# Interface substitutions in a nanobody designed against a YlxP-like protein

The target is a YlxP-like protein from Chloroflexota.

Target sequence: MFVATCVITLELEGVRSLKEKRSIVKSVITRLQREFNLSVAEVDRQDAWGTAVIGLAAVGNDKAHLHRLLEKSVAWVESQRPDAPIADYSIEFL

Starting nanobody, numbered sequentially rather than by an antibody scheme: EVQLVESGGGLVQAGGSLRLSCAASGFSSSTNLMYWYRQAPGKEREWVAAITYGGAANYADSVKGRFTISRDNSKNTVYLQMNSLKPEDTAVYYCNVLILVGSTDWDDYWGQGTQVTVSS

All structures and effects on binding are computed, so they are plausible estimates rather than measurements.

## Contacts along the target helix and at target Y89

Design 1 introduces L33H, A50Y and L98W into the binder and is predicted to bind far worse than the starting sequence. Originally, L33 in CDR1 rests against target E71 and A75, L98 in CDR3 lies against target R68 and K72, and A50 in CDR2 just reaches target E71 and Y89. The variant cannot be placed reliably on the target. Each substitution adds a ring, so crowding is a plausible cause.

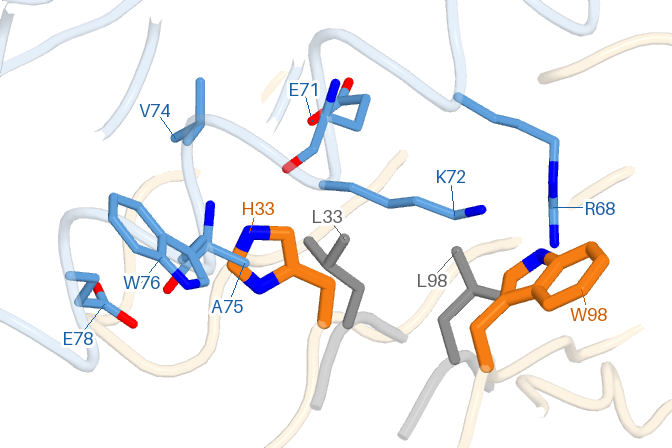
L33H and L98W are overlaid on the starting pose near target R68, E71, K72 and A75, with old side chains in gray, new ones in orange and target residues in blue. Only one of the repeated predictions is pictured each time, with dashes for its possible hydrogen bonds; the description keeps to bonds found in a majority of the models.

Design 2, with L33D, Y35E and L98V, is also predicted to bind far worse. In the parent sequence, CDR1 residues L33 and Y35 both lie against target E71, so the new carboxylates would face a like charge. Valine also offers less reach toward target R68 and K72. Repulsion is a reasonable inference, although there is no dependable model of the complex to confirm it.

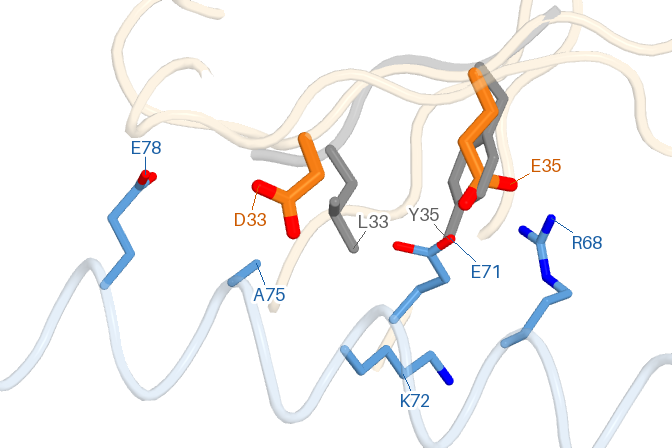
L33D and Y35E are overlaid on the starting pose beside target R68, E71 and A75.

The CDR2 substitutions T52P and A56V give design 3, which is predicted to bind worse. Binder T52 normally hydrogen-bonds to target E78, while A56 sits against Y89 on a target strand. Proline removes the hydroxyl and restricts the backbone, and valine adds a branch beside the tyrosine. Either could disturb the loop, but the variant's placement is too uncertain to tell.

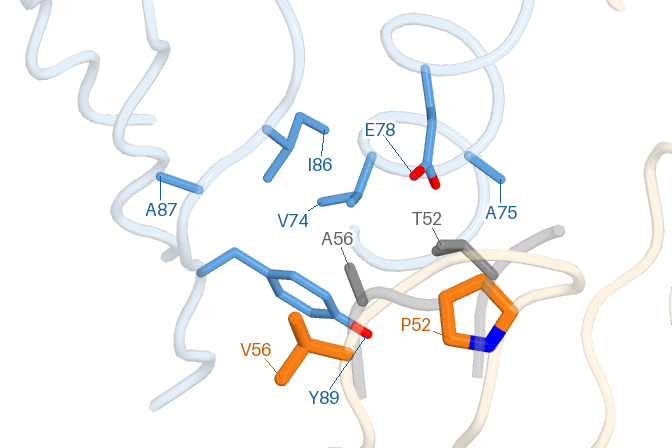
A56V and T52P are shown with target E78, I86 and Y89.

Design 4 pairs A57I with L98P and is predicted to bind worse, leaving the starting nanobody as the parent sequence. Binder A57 in CDR2 only grazes target Y89, whereas L98 has a firmer footing on target R68 and K72. Proline may give up that footing and distort CDR3, though no trustworthy pose emerges to show the new contacts.

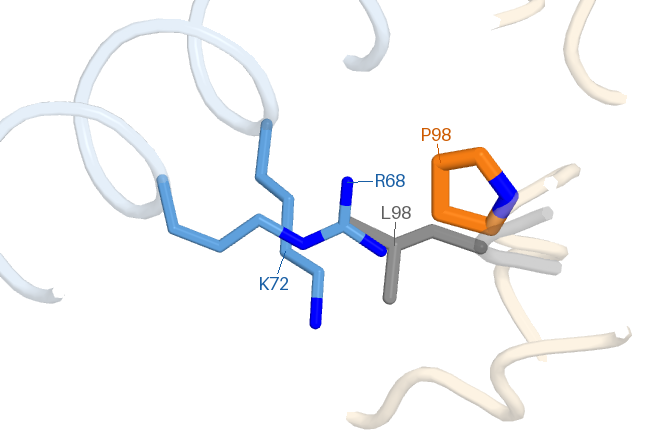
L98P is shown opposite target R68 and K72.

## CDR3 and target residues E35, R68 and W76

With A57T and W106F, design 5 is predicted to bind better. In CDR3, W106 leans on target K72, while the smaller F106 also contacts target A75 and W76, suggesting that a phenyl ring settles more easily against this helix. Binder T57 remains peripheral, brushing target D88 and Y89. Elsewhere, binder T52 gains contact with target Y89, and binder L33 loses contact with target E71. The substitutions are not tested separately, and both enter the parent sequence.

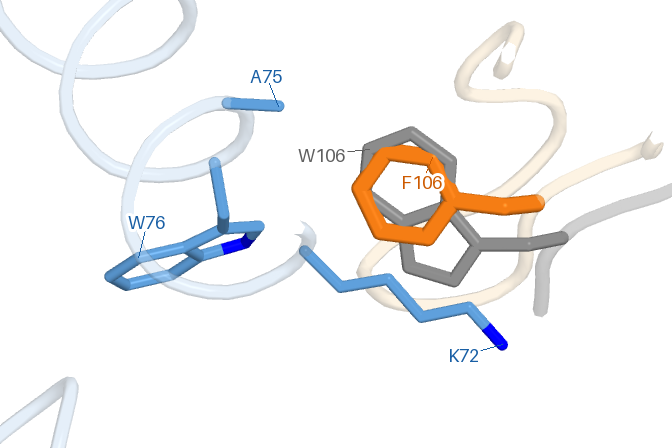
W106F is shown with target K72, A75 and W76.

Design 6 adds G54D and L100F and is predicted to bind far worse than the new parent sequence. The backbone of G54 in CDR2 hydrogen-bonds to target E78, and L100 in CDR3 rests on target W76. Aspartate would bring negative charge near that glutamate and might strain a turn suited to glycine, while phenylalanine needs more room than leucine. Both explanations are tentative because the variant has no well-defined binding mode.

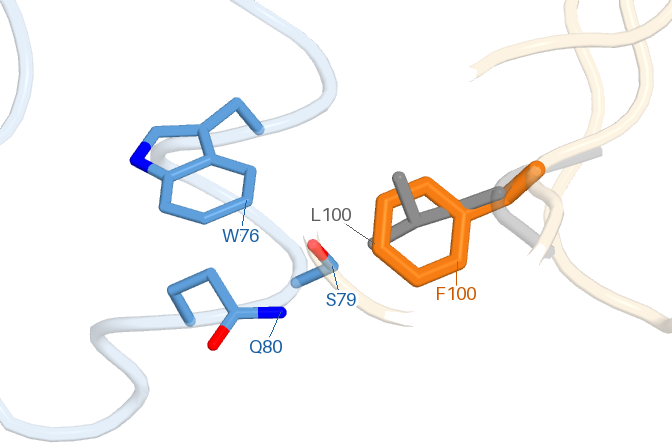
L100F is shown near target W76, S79 and Q80.

For design 7, which carries L98I and L100M, the prediction is worse binding. Like the leucine before it, binder I98 contacts target R68 and K72. Binder M100 stays on target W76 and extends to target S79. No contact disappears, so the contacts do not explain the decline.

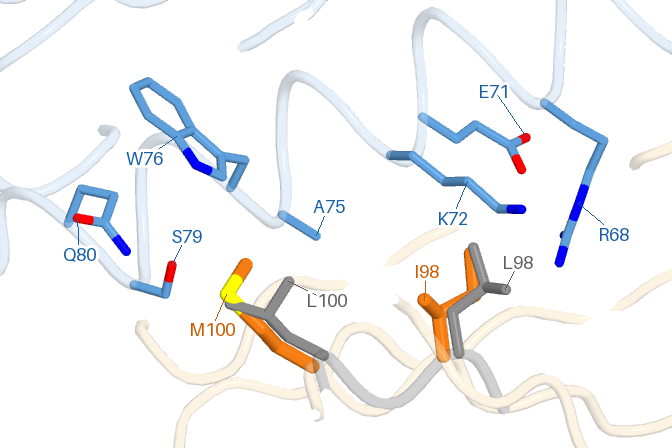
L100M and L98I are shown along target R68, K72, W76 and S79.

Design 8 combines S30R, L98D and T104S and is predicted to bind far better. Where leucine supplied only packing, binder D98 forms a salt bridge with target R68 and still lies against target K72. The bridge from binder D108 to that arginine is lost. Also in CDR3, S104 retains threonine's packing against target E35 and F36 and adds hydrogen bonds to the side chain and backbone of E35. Position 30 in CDR1 has no stable contact before or after.

Packing shifts around these sites: binder L33, Y35 and T52 pick up target E71, R68 and A75, respectively, while binder T52 leaves target Y89 and binder F106 leaves target A75. The new polar interactions plausibly underlie the gain, although their shares cannot be separated. All three substitutions are carried forward.

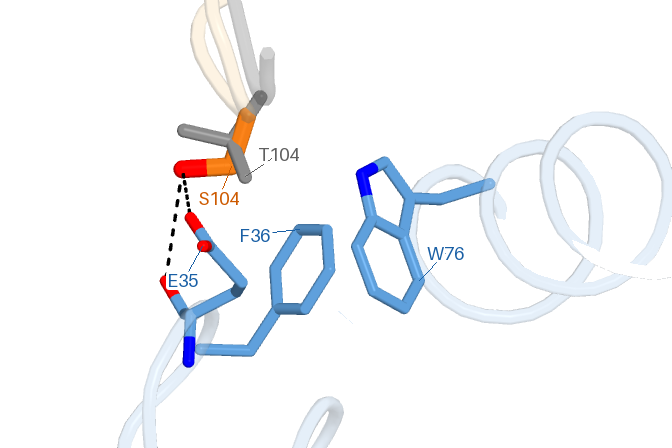
T104S is shown with target E35, F36 and W76.

Design 9, bearing T31I, T57F and S103M, is predicted to bind better and becomes the parent sequence. In CDR1, I31 gives up threonine's contact with target S79, and in CDR2, F57 still only skims target Y89. In CDR3, M103 keeps the backbone hydrogen bond to target W76 but lacks serine's bond to target E35. Binder S104 also loses its bond to the E35 backbone, while binder L33 gains packing against target K72. These changes, mostly losses, offer no clear reason for the improvement.

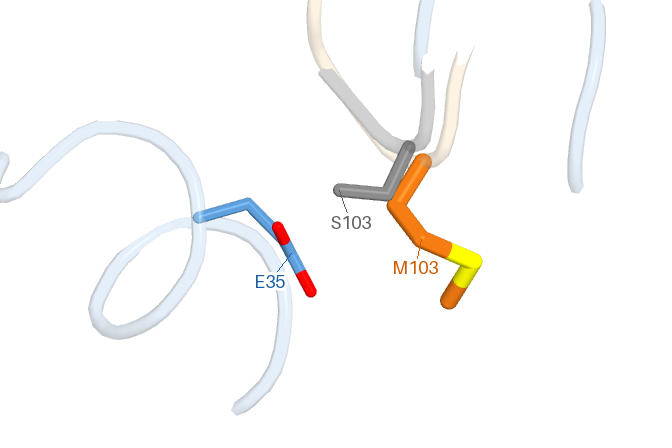
S103M is shown beside target E35.

## CDR2, CDR3 and the surroundings of target R68

Design 10 restores two starting residues through F57A and D98L and is predicted to bind far worse. Binder L98 lies against target R68 and K72 but cannot form the salt bridge, and position 57 remains marginal at target Y89. Binder L33 also loses target K72, and N58 in CDR2 loses a hydrogen bond to target E71. The result is consistent with a preference for negative charge opposite R68, although F57A may contribute.

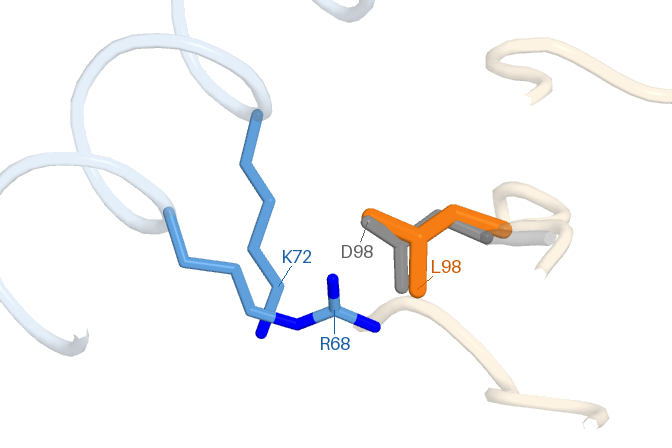
D98L is shown opposite target R68 and K72.

Far worse binding is also predicted for design 11, which contains T52W, F57I and S104T. Tryptophan replaces the small hydroxyl-bearing side chain that bonds to target E78, and it may not fit there. The other substitutions alter a glancing contact with target Y89 and the serine that bonds to target E35. The complex is not modelled with confidence, so the cause remains open.

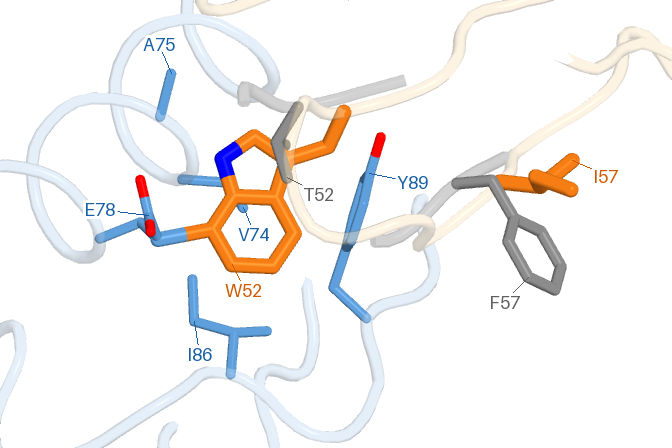
T52W and F57I are shown with target E78, I86 and Y89.

Design 12 makes the substitutions T52S and S104M and is predicted to bind far worse. Binder S52 preserves the hydrogen bond to target E78. Binder M104 still touches target E35 and F36 but no longer hydrogen-bonds to E35, and the bond from binder N58 to target E71 disappears as well. Packing alone may be insufficient at position 104, though the methyl group removed from T52 could also matter.

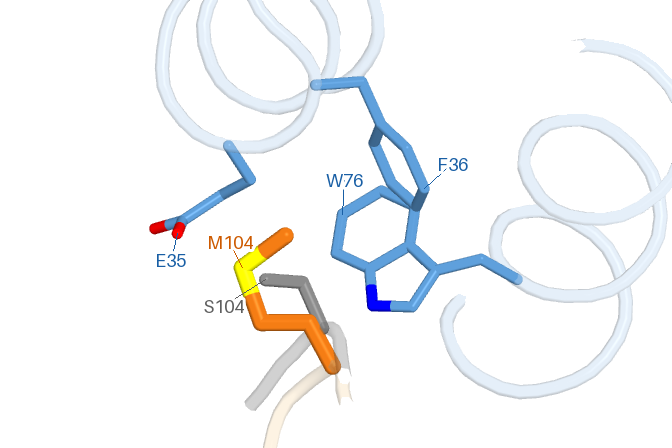
S104M is shown with target E35, F36 and W76.

With Y35S, N96Y and L100M, design 13 is predicted to bind far worse. In the parent sequence, target R68 hydrogen-bonds to binder Y35, framework Y37 and CDR3 N96, and pairs with binder D98. All of these polar interactions vanish. Binder S35 makes no lasting contact, and binder Y96, Y37 and W110 merely press against the arginine. Binder M100 also retains little contact with target W76, while binder R30 gains target S79. Aromatic packing appears to be a poor replacement for the polar network around R68.

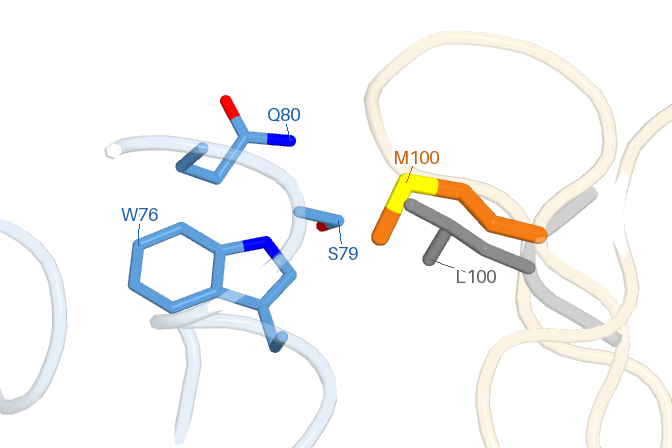
L100M is shown near target W76, S79 and Q80.

Design 14 returns to starting residues in CDR3 with D98L, S104T and F106W and is predicted to bind worse. Binder L98 forfeits the salt bridge to target R68. Binder T104 touches target E35 without hydrogen-bonding to it and leaves target F36. Binder W106 keeps target K72 but loses the aromatic target residues F36 and W76. Packing of binder L33 on target K72 and of binder Y35 on target R68 also lapses. The decline fits the gains in designs 5 and 8 without isolating any one position.

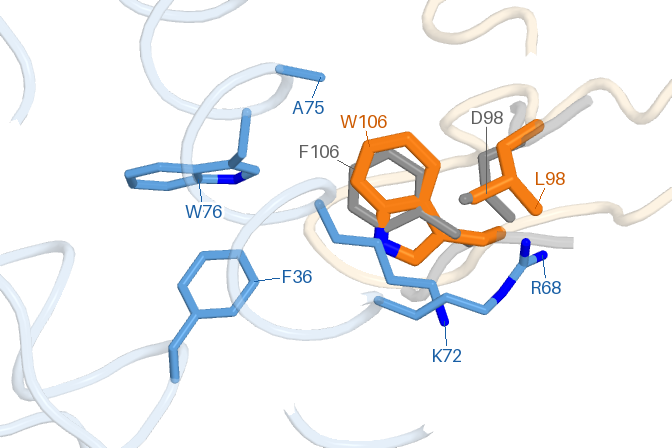
D98L and F106W are shown with target F36, R68, K72 and W76.

## CDR1 and CDR2 opposite target E71, E78 and Y89

Y53R, A56L and S104P together give design 15, which is predicted to bind worse. In CDR2, R53 loses the backbone hydrogen bond that tyrosine makes to target E78 and, despite its complementary charge, hardly engages that residue. Binder L56 adds target E78 to its contacts with target I86 and Y89. Binder P104, lacking a hydroxyl, only brushes target E35, H65 and L69. Binder D98 loses its salt bridge and binder L100 leaves target W76, which suggests a wider disturbance of CDR3.

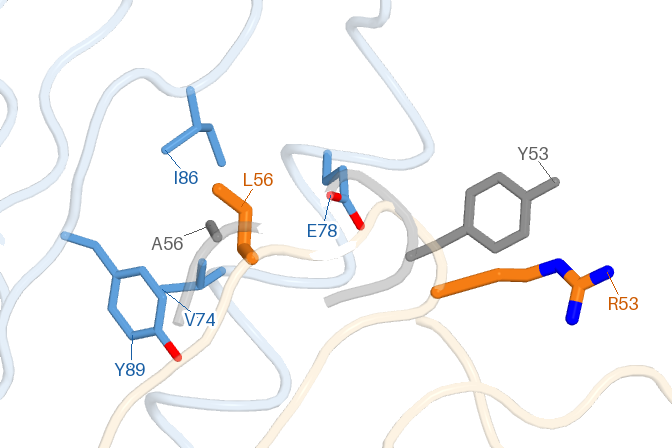
A56L and Y53R are shown with target V74, E78, I86 and Y89.

Design 16 carries L33N, G54R and F57I and is predicted to bind far worse. Binder L33 normally covers target E71, K72 and A75, where the alanine and the hydrocarbon stems of the charged residues probably suit leucine better than asparagine. Arginine at binder position 54 could attract target E78, yet as in the design containing G54D, no reliable pose is found. The loss of glycine may therefore matter more than charge, although the accompanying substitutions, including F57I at the fringe near target Y89, prevent a firm conclusion.

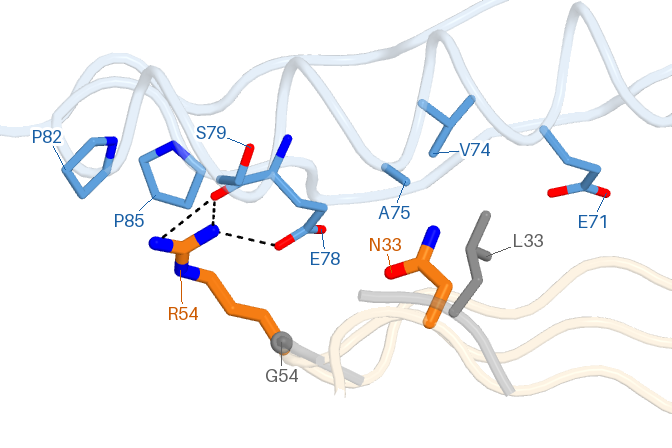
L33N and G54R are shown near target E71, A75 and E78.

For design 17, with Y35D, N58S and D108G, binding is again predicted to be far worse. Binder D35 gives up tyrosine's hydrogen bond and packing and places a negative charge close to target E71. Binder S58 keeps the bond to E71 and adds one to target Y89, while G108 in CDR3 drops a faint contact with target R68. Binder Y37 loses its bond to R68, and binder D98 no longer rests on target K72. Repulsion and a weakened arginine site probably outweigh any benefit at position 58.

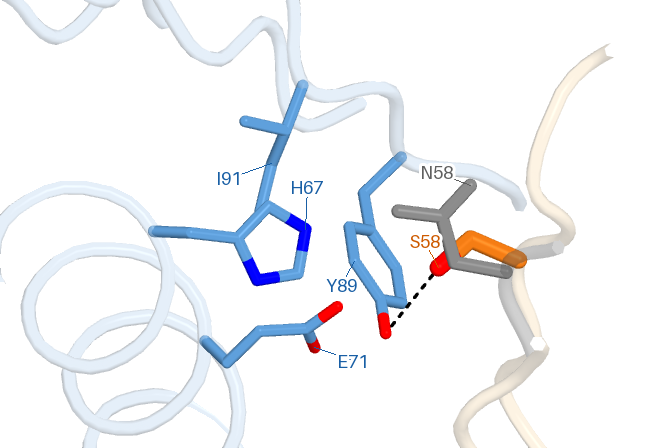
N58S is shown with target H67, E71, Y89 and I91.

Design 18 introduces A50V, Y53R and L100D and is predicted to bind worse. Binder V50 makes fuller contact with target E71 than alanine does, but R53 again lacks the backbone bond to target E78. Binder D100 abandons target W76, as might be expected when a short charged group replaces leucine beside an indole ring. The contact between binder A56 and target I86 is also lost, as is the salt bridge from binder D98, so several losses may contribute.

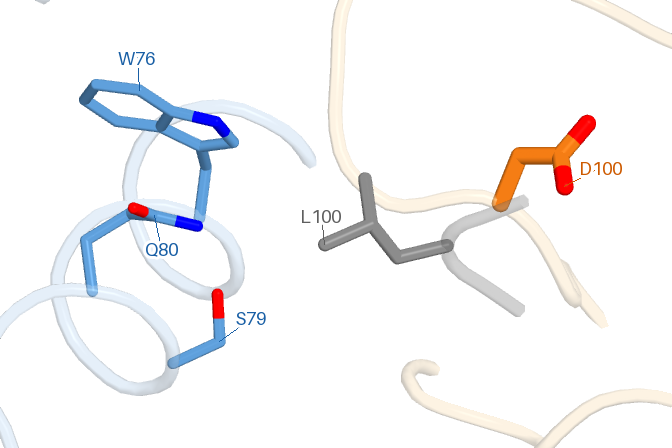
L100D is shown near target W76, S79 and Q80.

With N32Y and Y35N in CDR1, design 19 is predicted to bind worse. Binder Y32 settles against target S79, which asparagine only grazes, but N35 holds neither target R68 nor E71. Binder Y37 and N96 lose their hydrogen bonds to R68, and binder L33 leaves target K72. In CDR3, G102 gains a backbone bond to target K72, and M103 gains packing against target F36 and W76. As in designs 13 and 17, replacing Y35 coincides with the loss of neighbouring bonds, suggesting that its ring helps organize the arginine site.

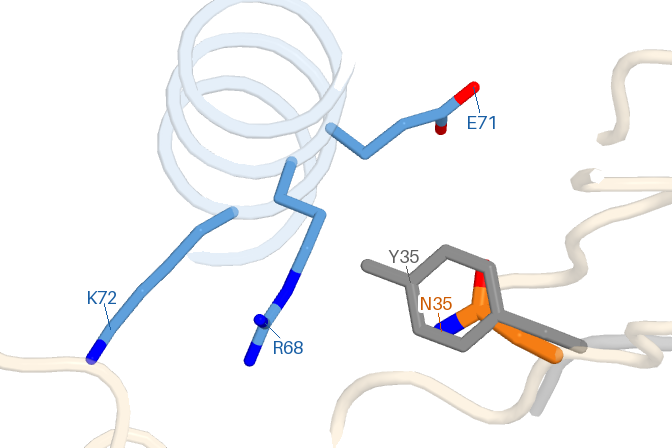
Y35N is shown opposite target R68, E71 and K72.

## The complete interface

Design 9 is the best overall. It carries S30R, T31I, A57F, L98D, S103M, T104S and W106F, has a confidently modelled interface, and is predicted to bind far better than the starting nanobody.

Final sequence: EVQLVESGGGLVQAGGSLRLSCAASGFSSRINLMYWYRQAPGKEREWVAAITYGGAFNYADSVKGRFTISRDNSKNTVYLQMNSLKPEDTAVYYCNVDILVGMSDFDDYWGQGTQVTVSS

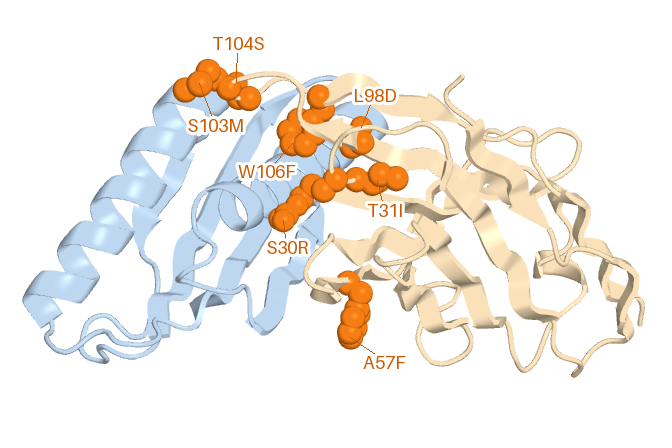
The whole final complex is shown with the target in pale blue, the binder in pale orange and the side chains that differ from the start as orange spheres.

Because substitutions are always made in groups, preferences at single positions are inferences. The predictions favor a polar enclosure for target R68, with aspartate at binder position 98 and hydrogen bonds from binder Y35, Y37 and N96. At the target's acidic residues, they favor neutral hydrogen-bond donors: binder S104 for target E35, binder N58 for target E71, and binder T52 with the backbone of Y53 and G54 for target E78.

Nonpolar side chains complete the favored surface. Binder L33 lies over target E71, K72 and A75, binder L100 meets target W76, and binder F106 sits among target F36, K72 and W76. Framework W47 covers target H67, the small binder A56 meets target I86 and Y89, and the backbone of binder M103 bonds to target W76. The contacts establish no clear side-chain requirement at binder positions 30, 31 and 57.

The predictions disfavor designs that shorten binder Y35, put acids opposite target E71, make binder position 33 or 100 polar, or replace T52, Y53 or G54 in CDR2. They likewise disfavor trading the polar interactions of binder D98 and S104 for packing alone.